# A minibinder against a MarR family regulator from Agrococcus

The starting design was a 91-residue minibinder that rested its third and fourth helices against the target, a MarR family DNA-binding transcriptional regulator from Agrococcus.

Target sequence, possibly a single domain: MDFIVDPLIGRPETDVVQALTRLRTAESHMMRRRQAMQGLGESDGAALRLIVERYEDEPVTPTDVATHLGLTTSAVTSLVDRLVKAGLIETLPHPTDRRRKVIMPTDAALAVDPLEAHVQELVEELSTRSRLLVVGFLDRVAMAIEREAR

Starting design: PDYSYYMDELERYRRFFTEEEYAFLREVIDALEAAGDMGHPALAYLLFLLMYIAYQMSQTGDPALQRARRARIRRLLERLRRHFPAWRRRQ

This is the structural model for those sequences.
């Protein structure tokens, strides 16, 4: 059935909400595929995601992982040992508290999907003004999500 | 980690930093040592992480991984440039 359609209504290019949905779906499929290829269990994958997402911002310790995932000390010790054996993380002395360890992801865990390089190229095609608008919008979306997660 | 650790690591991985970045990192490390504050939580972690990423770059020749790590170094240096002046004013 054909209708007279407002040129701006229903166009995928102008529907920001649909674009965000497509992005989230694509990212979710990519993450599931990577985890399946690595053979990780659910807790192991969750721990690895936490480490990869947070390590640039703050030190991640085994205690942090245990707290985040609701694991006992022995469970997180076993999980960390598995990820070390898999070559996905390593533990290093904490830079300011020698009694603690910090967890760092390895190249294998951080293996740059060609996607990251392609995304960087796409960003460079944008004007400075367009980059600012995109960043501002995405920051506000992230803040909204964080409020709902409370 | 102490002064000699960070200076040794910086020299070992010098090739992964521009001359301007190297000079800035030396300035930060020297200032922390002079103030007796090598253990500053935020600055020490940023230095630690920068040296670890440089170490990662020394372990691979994969161009895509090297570009990603270089981008991470740039981001972390921008964070250090924001934190360091505030820290210095408080000295």
């Amino acid at each position: 059935m054909d209708f007279i359609v407002d040129p701006l209504i229903g166009r995928p290019e102008t529907d920001v909400v649909q674009a965000l949905t497509r992005l989230r779906t694509a990212e979710s499929h990519m993450m599931r595929r990577r985890q399946a290829m690595q053979g990780l269990g659910e807790s192991d994958g969750a721990a690895l995601r936490l480490i990869v997402e947070r390590y640039e911002d703050e030190p991640v310790t085994p205690t942090d992982v245990a707290t985040h995932l609701g694991l006992t000390t022995s469970a997180v010790t076993s999980l960390v040992d598995r990820l070390v054996k898999a070559g996905l993380i390593e533990t290093l002395p904490h830079p300011t508290d020698r009694r603690r360890k910090v967890i760092m992801p390895t190249d294998a865990a951080l293996a740059v999907d060609p996607l990251e390089a392609h995304v960087q190229e796409l960003v460079e095609e944008l004007s400075t003004r367009s980059r600012l608008l995109v960043v501002g919008f995405l920051d506000r979306v992230a803040m909204a999500i964080e409020r709902e997660a409370r | 980690p102490d002064y000699s650790y960070y200076m040794d690591e910086l020299e070992r991985y010098r090739r992964f930093f521009t001359e301007e970045e190297y000079a800035f990192l030396r300035e930060v490390i020297d200032a922390l040592e002079a103030a007796g504050d090598m253990g500053h939580p935020a600055l020490a972690y940023l230095l630690f992480l920068l040296m670890y990423i440089a170490y990662q770059m020394s372990q691979t020749g994969d161009p895509a991984l090297q570009r990603a790590r270089r981008a991470r170094i740039r981001r972390l240096l921008e964070r250090l440039r924001r934190h360091f002046p505030a820290w210095r004013r408080r000295q």

On binder helix 3, Tyr45 and Leu49 lay against the target's Tyr55 and Met104, while Phe48 and Tyr52 covered strand residues including Leu92. Helix 4 was more polar, with arginines 69, 72, 75 and 79 facing the target's acidic Glu56, Asp57 and Asp107.

All structures and changes in binding were computed, not measured. Each trial altered the best design so far, called the parent sequence, and was compared with it.

## The helix 3 tyrosines and nearby helix 4

In trial 1, Y52I was predicted to make a far poorer binder than the parent sequence. Tyr52 had hydrogen-bonded to the target's Glu90 and lain against Leu92 and Met104. The variant could not be placed reliably, but a short, branched isoleucine plausibly lacked the ring's reach and polarity.

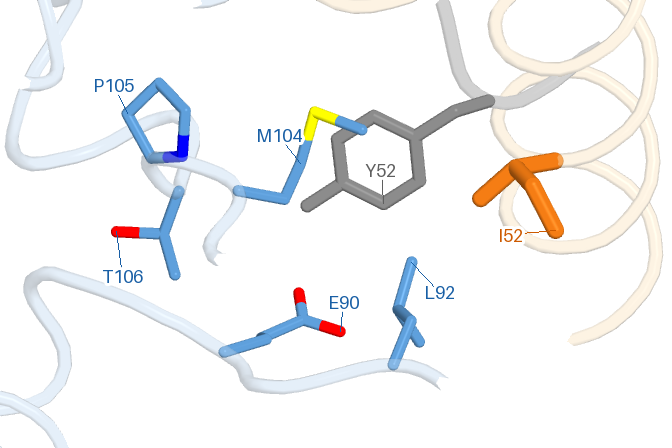
Y52I near target Glu90, Leu92 and Met104, with the old side chain gray, the new one orange and target residues blue. Each close-up shows one of several predicted models, with close polar atoms joined by dashes; the discussion ignores those that don't recur across predictions.

The affinity of the Y45M variant, trial 2, was estimated to be far below that of the parent sequence. Tyr45 had hydrogen-bonded to the backbone of target Tyr55 and nestled against Asp57, Glu58, Pro59 and Met104. No trustworthy binding arrangement emerged, suggesting that flexible methionine could not replace a broad ring bearing a hydrogen-bond donor.

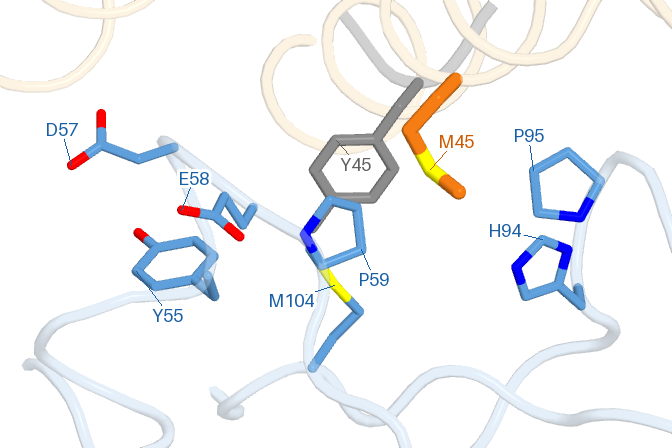
Y45M near target Tyr55, Pro59 and Met104.

For L65I in trial 3, the computed outcome was essentially flat. Leucine and isoleucine both touched the target's Val112 from helix 4, so this hydrophobic contact seemed indifferent to where the side chain branched.

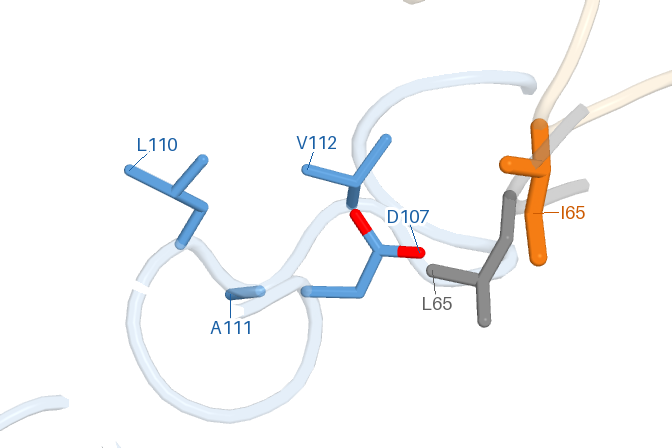
L65I near target Asp107, Leu110 and Val112.

In trial 4, Y52H with L65R was predicted to leave binding about unchanged. His52 kept the hydrogen bond to target Glu90 and the contact with Leu92, although both it and binder Tyr45 lost touch with Met104. Arg65 exchanged the target's Val112 for a salt bridge with Asp107. Either both substitutions were tolerated or a gain offset a loss; neither was kept.

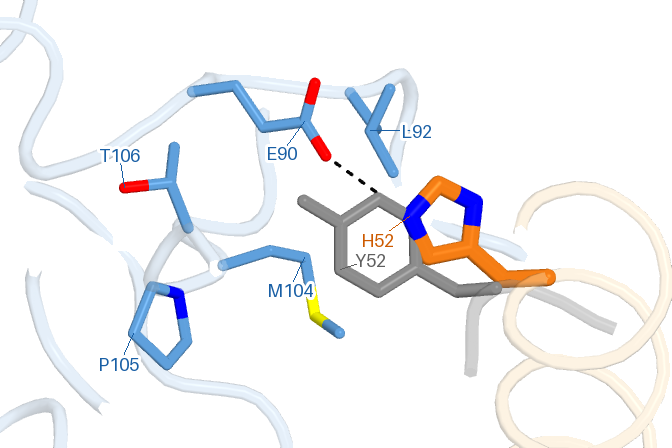
Y52H near target Glu90, Leu92 and Met104.

Trial 5 combined Y45F and R72M, and estimated affinity fell far below that of the parent sequence. Phenylalanine lacked the hydroxyl for bonding to the target's Tyr55 backbone, and methionine lacked the charge that had paired Arg72 with target Glu56. The complex was too uncertain to interpret, and either loss could have been responsible.

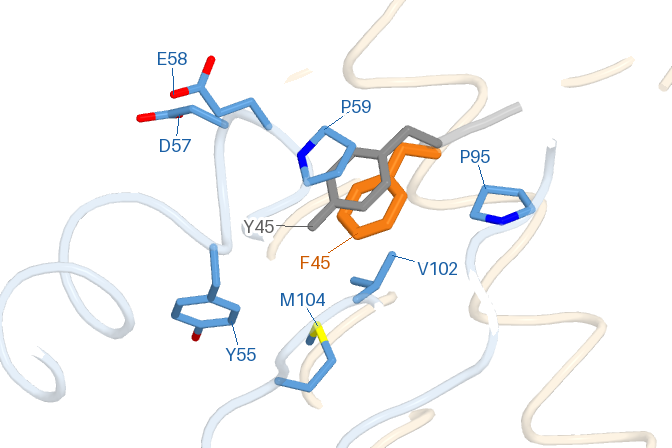
Y45F near target Tyr55, Pro59 and Met104.

## Beside the target's Asp57

For L46Y with R79K in trial 6, the computed outcome was positive for binding. On helix 3, Leu46 had made no lasting target contact, whereas Tyr46 grazed Glu56 and Asp57. On helix 4, Lys79 retained the salt bridge to target Asp57 but lost arginine's hydrogen bonds to the backbone there. These contacts did not clearly explain the gain, and neither substitution could be credited alone. Both entered the parent sequence.

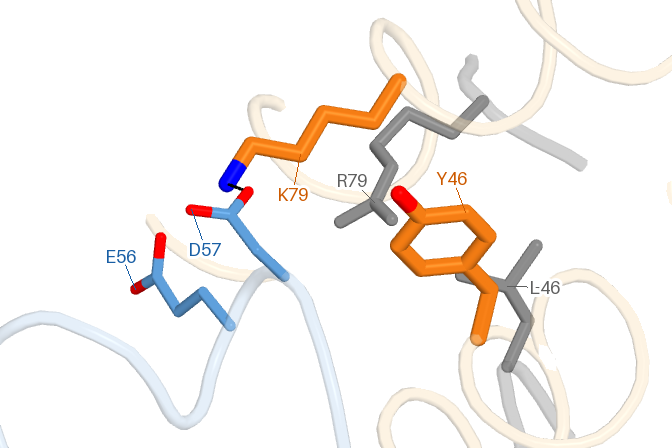
R79K and L46Y near target Glu56 and Asp57.

## The contact face of helix 3

In trial 7, F48N was predicted to leave a much poorer binder. Phe48 had rested on the target's Leu92 and Pro95, and the variant found no dependable placement. A small, polar amide was probably ill suited to covering this nonpolar patch.

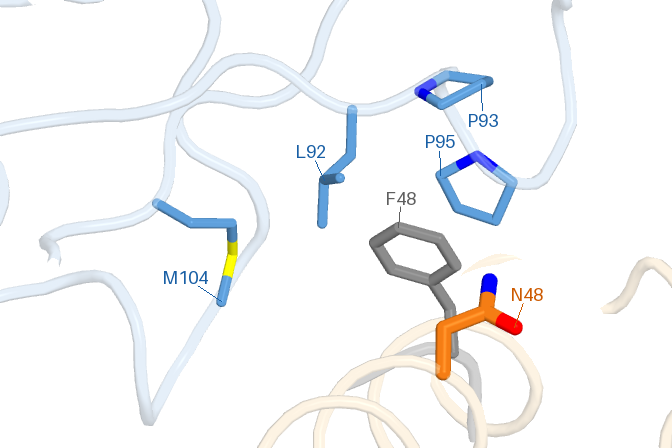
F48N near target Leu92, Pro95 and Met104.

The F48M variant of trial 8 had an estimated affinity close to that of the parent sequence. Met48 kept contact with target Pro95 but not Leu92. Meanwhile, binder Tyr45 reached Pro95, and Lys79 gained a hydrogen bond to the target's Glu56 backbone. Hydrophobic bulk thus appeared to matter more than aromaticity at position 48, though Phe48 stayed.

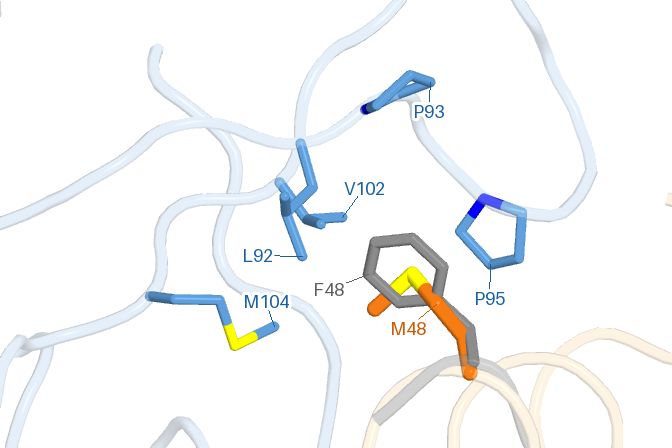
F48M near target Leu92, Pro95 and Val102.

Trial 9 repeated Y52I in the updated parent sequence, and the computed outcome was strongly negative. Ile52 still touched target Leu92 but lost the Glu90 hydrogen bond and the Met104 contact, and binder Tyr45 also parted from Met104. This supported the inference that isoleucine covered too little of the target's strands.

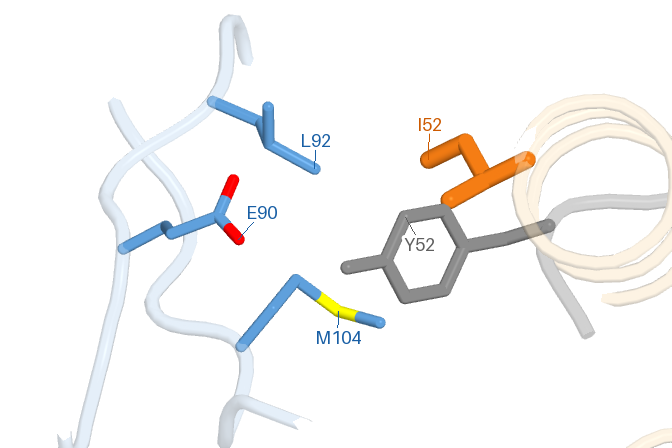
Y52I near target Glu90, Leu92 and Met104.

In trial 10, P1M with Y45R was predicted to weaken binding greatly. Pro1, in the binder's terminal loop, had touched target Pro95, and Tyr45 had occupied its site beside target Tyr55. No reliable complex was obtained. Losing the ring was a plausible cause, given Y45M, but a contribution from P1M could not be excluded.

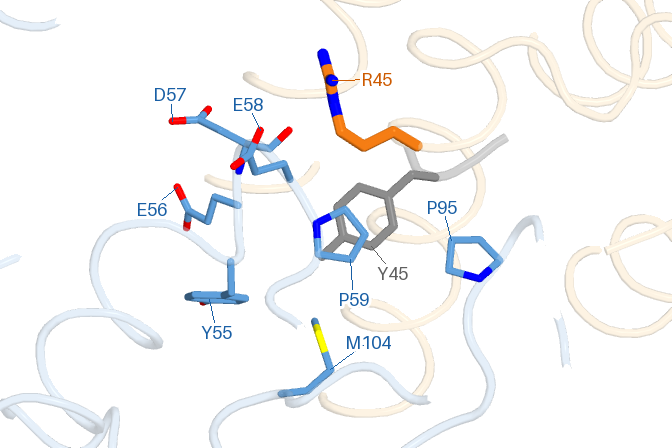
Y45R near target Tyr55, Glu58 and Pro59.

The affinity of L49A, trial 11, was estimated to be lower than that of the parent sequence. Leu49 had fitted against target Tyr55, Glu56 and Met104, whereas alanine made no persistent contact. Binder Tyr45 lost Met104, and Arg72 shifted from the target's Asp107 to Tyr55 and Glu56. The small methyl group probably left a gap in the interface.

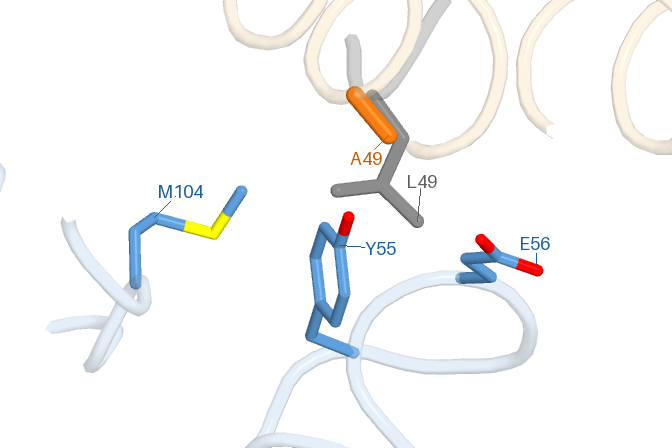
L49A near target Tyr55, Glu56 and Met104.

For Y45G with R67Y in trial 12, the computed effect on binding was sharply negative. Glycine removed the whole Tyr45 side chain and could also have loosened helix 3, while Arg67 on helix 4 had not steadily touched the target. Position 45 was the likelier cause, but the substitutions were not separated and the variant's placement was uncertain.

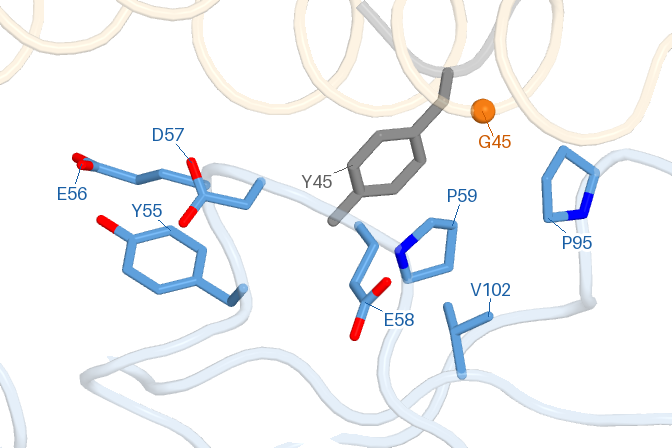
Y45G near target Tyr55, Glu58 and Pro59.

In trial 13, L49I was predicted to make a poorer binder than the parent sequence. Ile49 kept target Tyr55 and Met104 but lost Glu56, while binder Arg72 gained a hydrogen bond to Tyr55. Since the two isomers are equal in size, the site seemed to favor leucine's shape, or its greater tendency to form a helix.

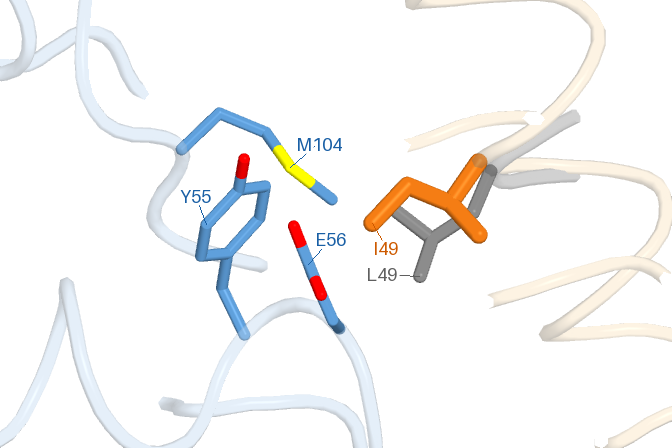
L49I near target Tyr55, Glu56 and Met104.

## Helix 4 and the target's acidic residues

The R75Q variant of trial 14 had a lower estimated affinity than the parent sequence. Arg75 had formed salt bridges with target Glu56 and Glu116, while the shorter, neutral glutamine only brushed Glu56. Charge and reach probably both counted between these carboxylates.

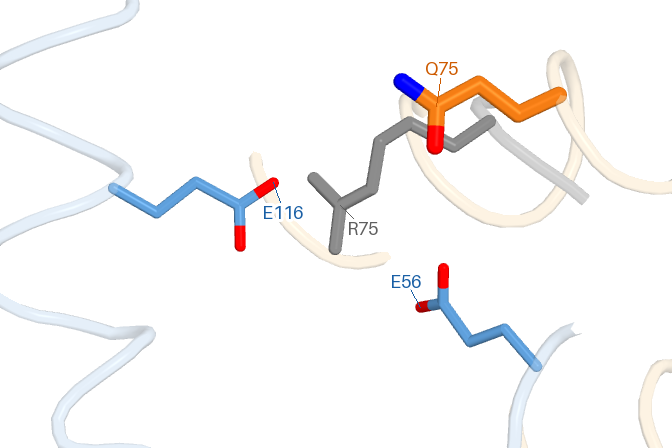
R75Q near target Glu56 and Glu116.

For R69S in trial 15, the computed outcome was favorable, and the substitution was carried forward. Serine gave up a salt bridge with target Asp107 and scarcely reached that residue. Elsewhere, binder Phe48 gained contact with Met104, and Lys79 hydrogen-bonded to the target's Glu56 backbone. Arg69 may have been dispensable because binder Arg72 also paired with Asp107, and removing it may have let the helices settle better.

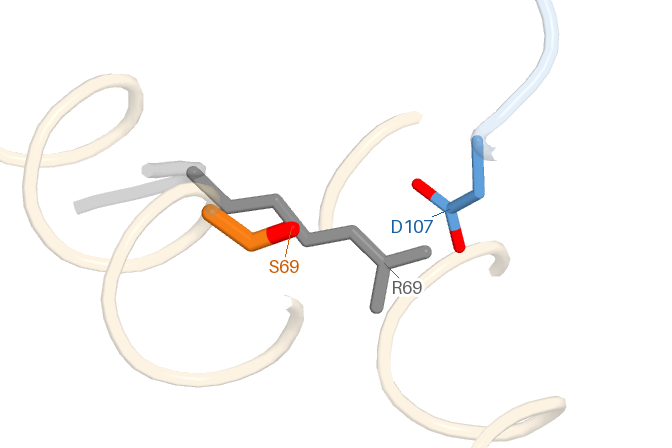
R69S near target Asp107.

In trial 16, L76V was predicted to make a better binder, and it joined the parent sequence. Leu76 had pressed against target Glu56, which valine hardly touched. Less nonpolar bulk beside a carboxylate might have helped, but the contacts alone did not explain the gain.

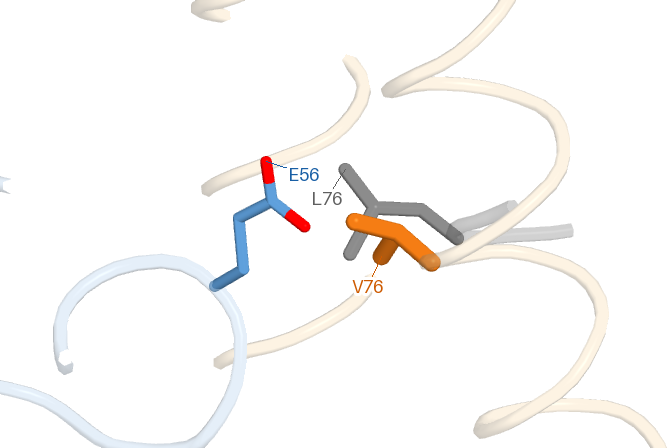
L76V near target Glu56.

## The aromatic positions of helix 3

Trial 17 paired Y45W with Y52H, and affinity was estimated to be close to that of the parent sequence. Trp45 preserved the hydrogen bond to the target's Tyr55 backbone and traded packing against that residue for Pro95 and Val102. His52 retained target Leu92 and Met104 and hydrogen-bonded to Glu90, which Tyr52 by then no longer did. Binder Phe48 lost Val102, while Tyr46 and Val76 settled against target Asp57 and Glu56, respectively. Rings able to donate hydrogen bonds therefore seemed acceptable at both positions, at least together, but the pair was not kept.

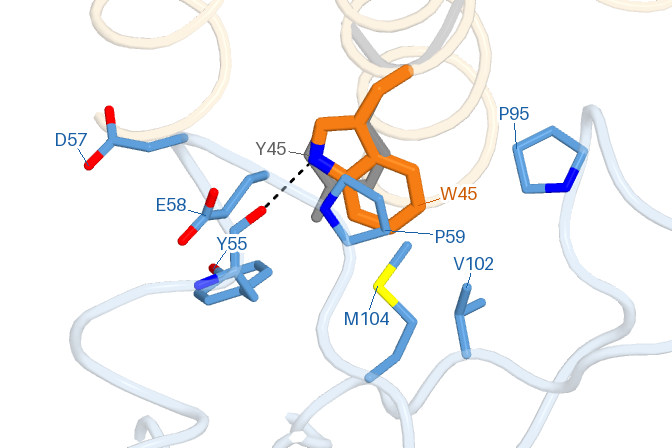
Y45W near target Tyr55, Pro95 and Val102.

## The interface as a whole

The best design carried L46Y, R69S, L76V and R79K. It was predicted to bind far better than the starting design, with a confidently modelled interface.

Final design: PDYSYYMDELERYRRFFTEEEYAFLREVIDALEAAGDMGHPALAYYLFLLMYIAYQMSQTGDPALQRASRARIRRVLEKLRRHFPAWRRRQ

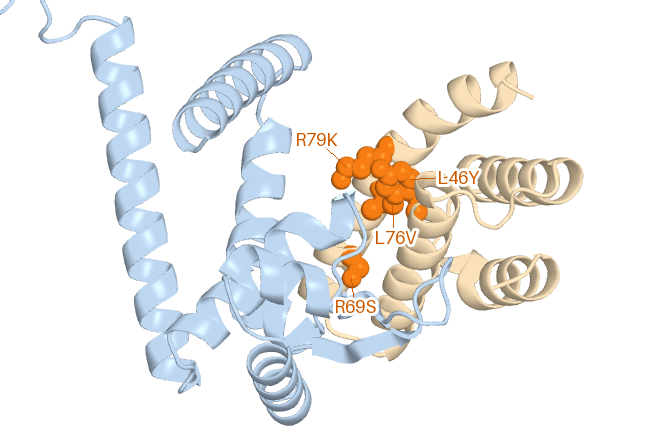
The final complex, with the target pale blue, the binder pale orange and side chains that differ from the start as orange spheres.

The predictions favored an interface built on binder positions 45, 48, 49 and 52. Position 45 did best with an aromatic ring that could hydrogen-bond to the target's Tyr55 backbone. Position 48 suited a large hydrophobic residue, phenylalanine or methionine, against target Pro95, and position 49 preferred leucine. Position 52 favored a polar ring over target Leu92, although the final design did without its bond to Glu90.

Around this core, the predictions favored arginine at 75, facing target Glu56, and the combination of Tyr46 and Lys79 beside target Asp57. Not every salt bridge or close contact was worth keeping, since the smaller Ser69 and Val76 were preferred. The changes to avoid, on these predictions, were loss of the ring at 45 or 52, a small polar residue at 48, a shortened or beta-branched residue at 49, and loss of the charge at 75.